Designing a nanobody against an HPr family phosphocarrier protein

A phenylalanine on a short helical stretch marks this site on the HPr family phosphocarrier protein of a Clostridiaceae bacterium. Around it lie aliphatic side chains, a lysine, an arginine and serine-bearing loops. The binder is a 125-residue nanobody, numbered sequentially rather than by an antibody convention. Every structure and binding effect described here is computed, and none has been measured.

Target sequence: MQRCQILLSSIERVKNFVRLVNQYPGQISIVSGPYVVDAKSIMGIFSLNLNEPVTVEMRDDVPAELMERLAPFSICQNNPDQQA

Starting nanobody: QVQLVESGGGSVQAGGSLRLSCAASGRTFSILLMAWFRQAPGKERENVAVIWTDLGTAYYAESVKGRFTISRDNAKNTVYLQMNSLKPEDTAVYYCAAAGEDGKAGPIERIFDYWGQGTQVTVSS

Each mutant is built on, and compared with, the best design so far. All substitutions are in the nanobody.

Mutant 1. L55D and Y59F alter CDR2, where L55 rests against target R19, and Y59 hydrogen-bonds to the target's K40 backbone while touching S41, I42 and M43. Predicted binding is essentially unchanged, and neither is kept. D55 gains a salt bridge to R19, while F59 retains only I42, so gain and loss may cancel.

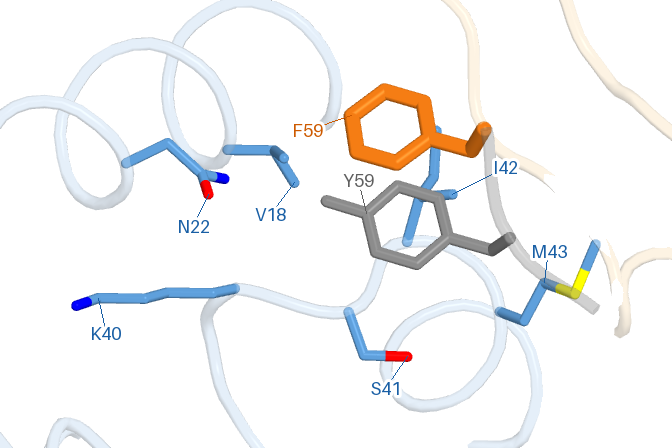
Y59F, with the old side chain gray, the new one orange, and target residues, including K40, S41, I42 and M43, blue. These views use one predicted model apiece and draw its polar contacts as dashes; the text follows the consensus of the predictions, so the two can differ.

Mutant 2. V50I and K104R change a CDR2 valine that grazes target I42 and M43 and a CDR3 lysine that skims target S9, S10 and I11. The mutant comes out about level in the prediction and is set aside. Both conservative replacements remain just as marginal to the interface.

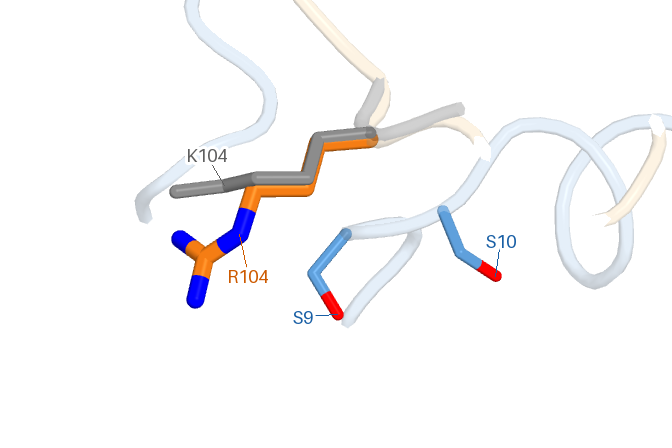
K104R beside target S9 and S10.

Mutant 3. G100D adds an acid in CDR3, where the glycine only brushes target I11. No real change in affinity is expected, so the glycine stays. The aspartate cannot be placed reliably, leaving its contacts uncertain.

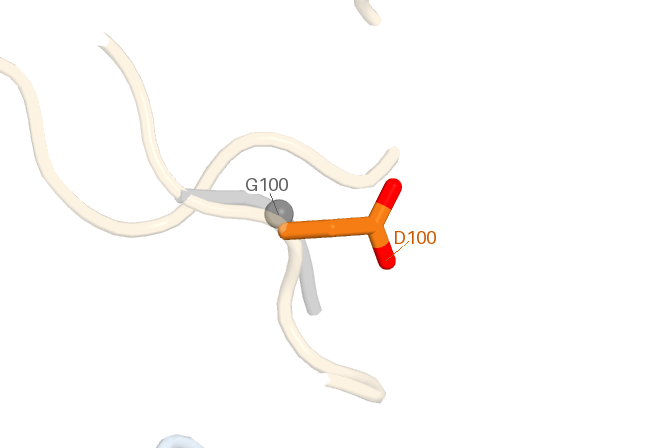
G100D, with no target residue near enough to show.

Mutant 4. Y59D replaces the tyrosine that reaches the target's K40 backbone and lies against S41, I42 and M43. Predicted binding is greatly improved, and this becomes the best design so far. D59 gives up K40 but keeps the packing, and hydrogen-bonds to S41 and the backbone of I42 and M43. Backbone amides at the start of a helix are good partners for a carboxylate, which probably explains the gain.

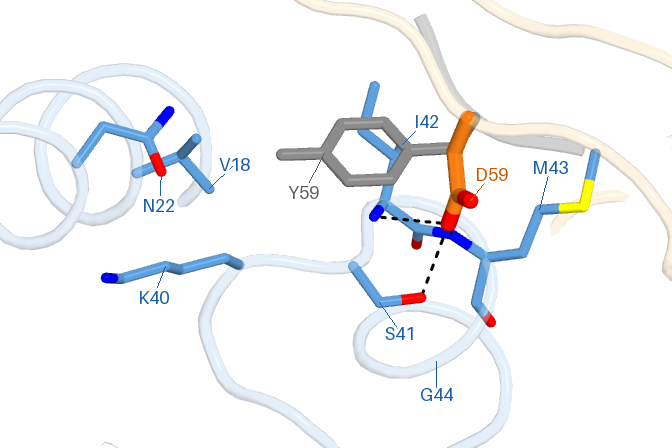
Y59D at the target segment from K40 to G44.

Mutant 5. D54E lengthens the CDR2 acid paired with target K15 and R19, and P107F replaces a CDR3 proline that hardly reaches target F46. The pair is expected to enhance affinity, and both are carried forward. E54 keeps both salt bridges, while F107 lies across target S47, L48 and N49. The added packing is a plausible cause, although neither substitution is tested alone.

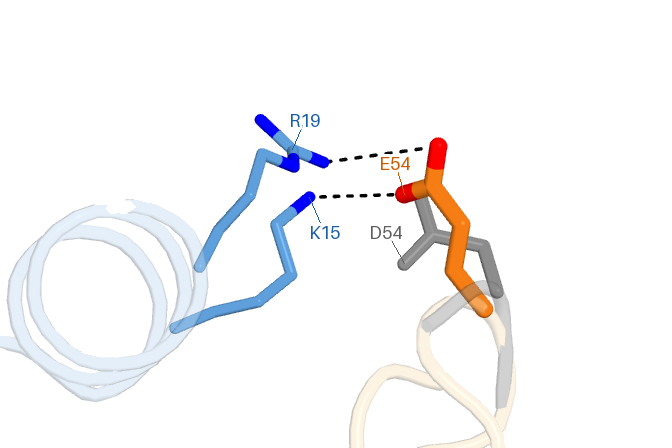
D54E with target K15 and R19.

Mutant 6. I51W enlarges a CDR2 residue at the fringe of target I42, and L55Q replaces a leucine that now touches target K15, V18 and R19. This mutant is expected to be a weaker binder and is dropped. W51 gains nothing, and Q55 holds only R19. Lost nonpolar contact or poorly accommodated tryptophan bulk could be responsible.

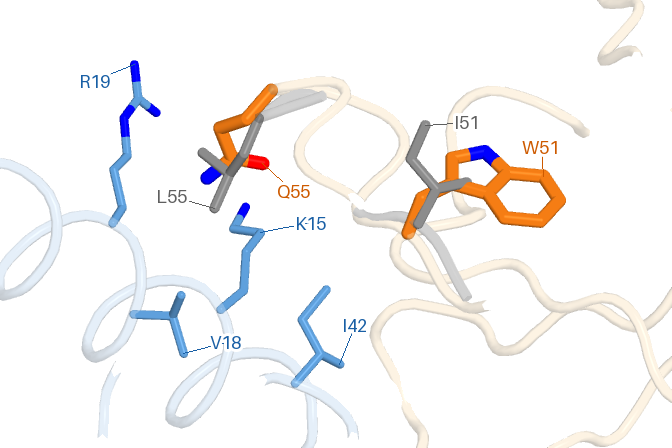
L55Q and I51W near target K15, V18, R19 and I42.

Mutant 7. G106Q gives a side chain to a CDR3 glycine that lightly touches target F46 and L50. Predicted binding stays about the same, and the substitution is not adopted. Q106 merely grazes F46, apparently adding little to the interface.

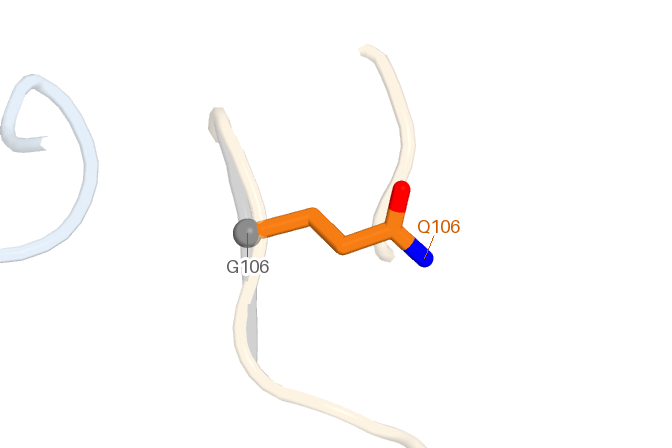
G106Q, with no target residue close enough to draw.

Mutant 8. I111M changes the CDR3 isoleucine seated against target I11 and F46. It is predicted to destabilize the complex severely, so I111 stays. Methionine touches the same two residues, and the contacts alone do not explain the loss. Its flexible, unbranched chain may fit this spot less snugly.

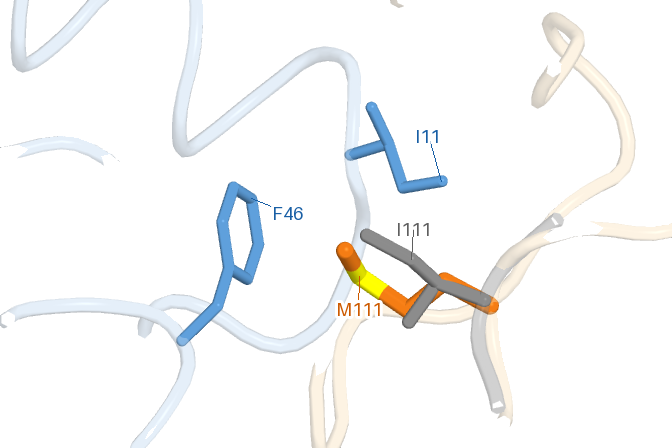
I111M against target I11 and F46.

Mutant 9. W52E replaces the CDR2 tryptophan covering target I11, V14, K15, V18, I42 and F46, while G106S alters the glycine near target F46 and L50. The mutant comes out behind in the prediction and is discarded. E52 retains only K15 and I42, and S106 just brushes F46. Putting a charge on a largely hydrophobic patch is the likelier cause, though the two effects are not separated.

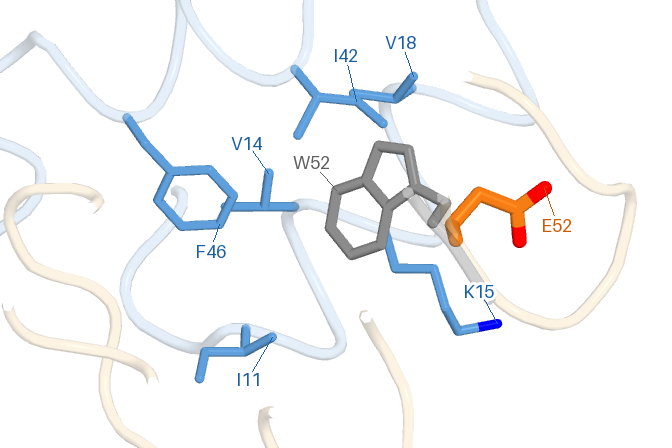
W52E at the target patch of I11, V14, K15, V18, I42 and F46.

Mutant 10. W52F puts a smaller ring in place of the same tryptophan, on the patch bounded by target I11, V18 and F46. Predicted binding is improved, making this the best design so far. F52 loses I11 but keeps the other partners, and nanobody T57 now settles against target V18 and I42. The smaller ring may let CDR2 sit closer while still covering the hydrophobic surface.

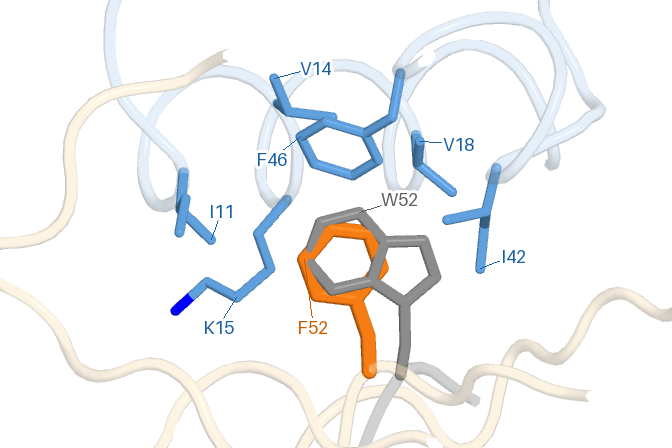
W52F among target I11, V14, K15, V18, I42 and F46.

Mutant 11. I111P substitutes proline for the isoleucine that meets target I11 and F46. This is expected to reduce affinity and is not kept. Proline still touches both, but two backbone hydrogen bonds disappear: nanobody G103 to target I11, and nanobody A105 to target S9. Its constrained backbone may shift CDR3 out of alignment.

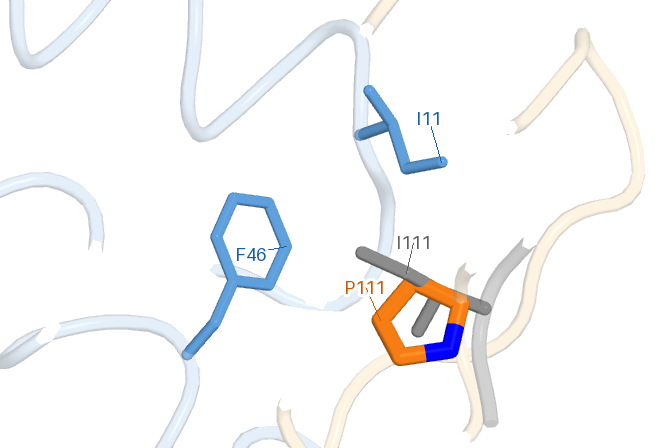
I111P beside target I11 and F46.

Mutant 12. A58V enlarges a CDR2 alanine that skims target I42, and G106A adds a methyl to the glycine bordering target F46 and L50. Predicted binding is reduced, and both are left behind. V58 stays peripheral, and A106 has no persistent target contact. These small differences do not explain the result, especially as glutamine is tolerated at 106.

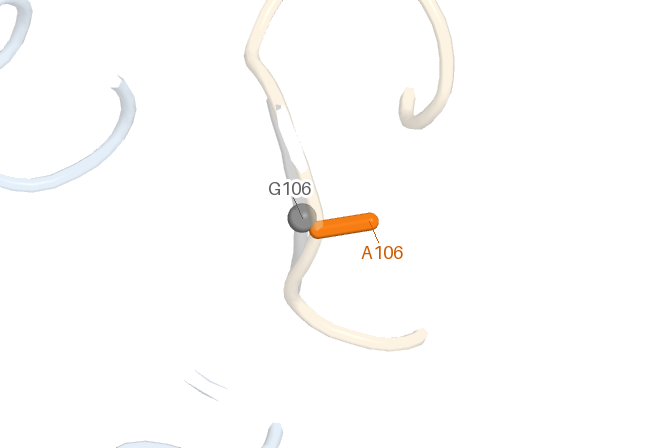
G106A, with no target residue within drawing range.

Mutant 13. T57D replaces the threonine against target V18 and I42, and F107N replaces the ring lying on target S47, L48 and N49. A much weaker binder is expected, so the mutant is dropped. Both new side chains make only glancing contact, and nanobody F52 and L55 lose target V18 and K15, respectively. Polar groups probably serve poorly at one or both positions.

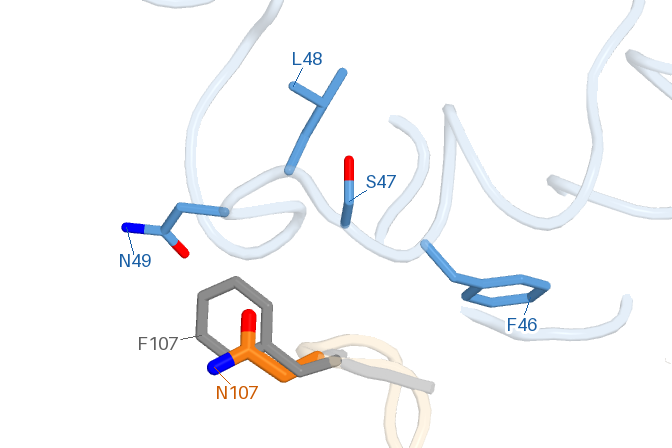
F107N near target F46, S47, L48 and N49.

Mutant 14. F107L exchanges the ring on target S47, L48 and N49 for an aliphatic side chain. Predicted binding is about unchanged, and F107 is retained. Leucine touches only S47, suggesting that nonpolar bulk suffices without an aromatic ring or the L48 and N49 contacts.

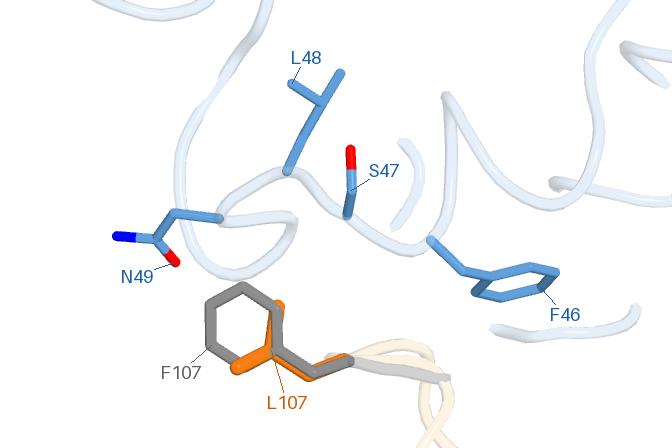
F107L alongside target F46, S47, L48 and N49.

Mutant 15. L33W enlarges the CDR1 leucine on target I11 and F46, and F107H changes the ring on target S47, L48 and N49. The mutant falls far behind in the prediction and is discarded. W33 spreads over target V14, K15, V18, I42 and F46, the patch served by nanobody F52, which loses V14. Nanobody L32 trades target I11 and E12 for K15, while H107 only grazes target F46. Crowding at 33 and lost packing at 107 may both contribute.

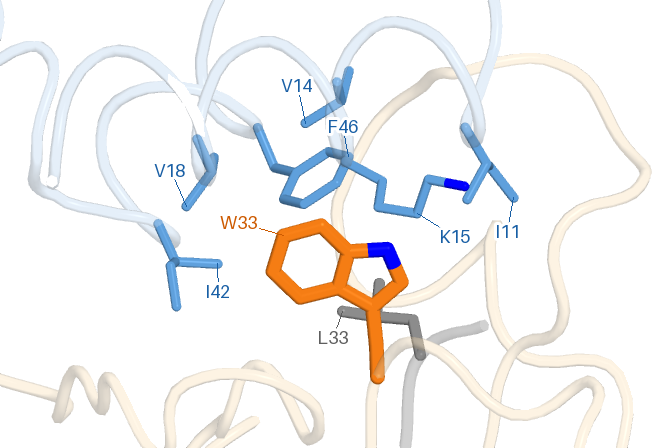
L33W with target I11, V14, K15, V18, I42 and F46.

Mutant 16. L55V shortens the leucine on target K15, V18 and R19. A105I enlarges a CDR3 alanine that touches target S9, S10 and L50 and forms a backbone hydrogen bond with S9. Together they are predicted to destabilize the complex greatly, and neither is kept. I105 adds target I11 but loses the hydrogen bond, V55 holds only R19, and nanobody F52 and T57 lose target V18. Bulk at 105 may push the loop away, though the valine could share the blame.

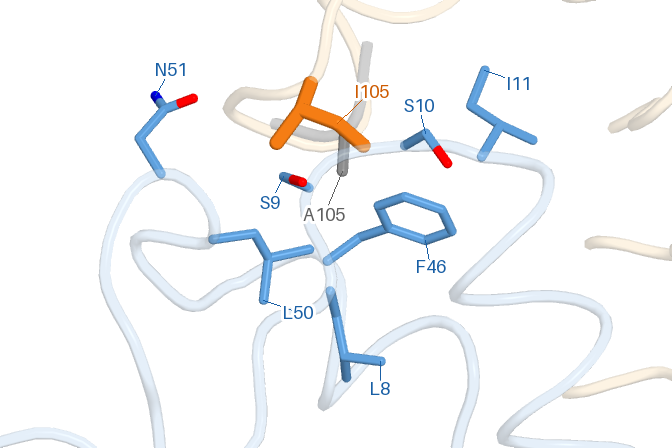
A105I among target L8, S9, S10, I11, F46, L50 and N51.

The best design overall is mutant 10, which carries W52F, D54E, Y59D and P107F. Its predicted binding is far better than that of the starting nanobody, and its interface is modelled with confidence.

Final nanobody: QVQLVESGGGSVQAGGSLRLSCAASGRTFSILLMAWFRQAPGKERENVAVIFTELGTADYAESVKGRFTISRDNAKNTVYLQMNSLKPEDTAVYYCAAAGEDGKAGFIERIFDYWGQGTQVTVSS

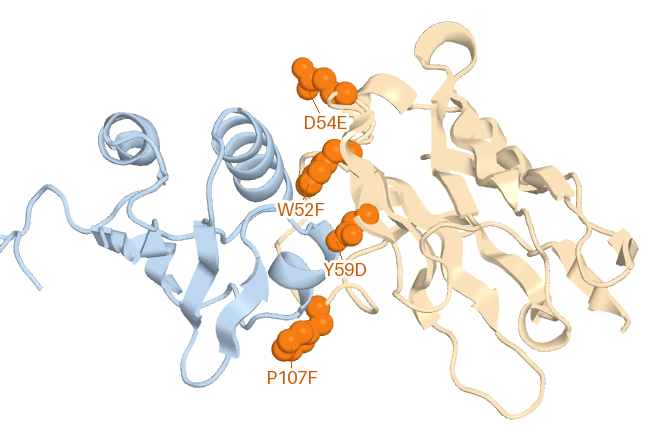
The final complex, with the target pale blue, the nanobody pale orange and the substituted side chains as orange spheres.

Against this target, the predictions favor a closely fitted hydrophobic center with polar anchors at its edges. Phenylalanine at nanobody position 52 covers target V14, V18, I42 and F46, flanked by L55 and T57. Nanobody L33 and I111 meet target I11 and F46, and phenylalanine or leucine at 107 lies against target S47. The largest predicted gain comes from aspartate at 59, bonded to target S41 and the I42 and M43 backbone. An acid at 54 pairs with target K15, while the backbones of nanobody G103, A105 and I108 bond to target I11, S9 and F46, respectively.

The predictions disfavor methionine or proline at 111. Less certainly, because these substitutions come in pairs, they also argue against charge at 52 or 57, polar residues at 107, extra bulk at 33 or 105, and glutamine or valine at 55.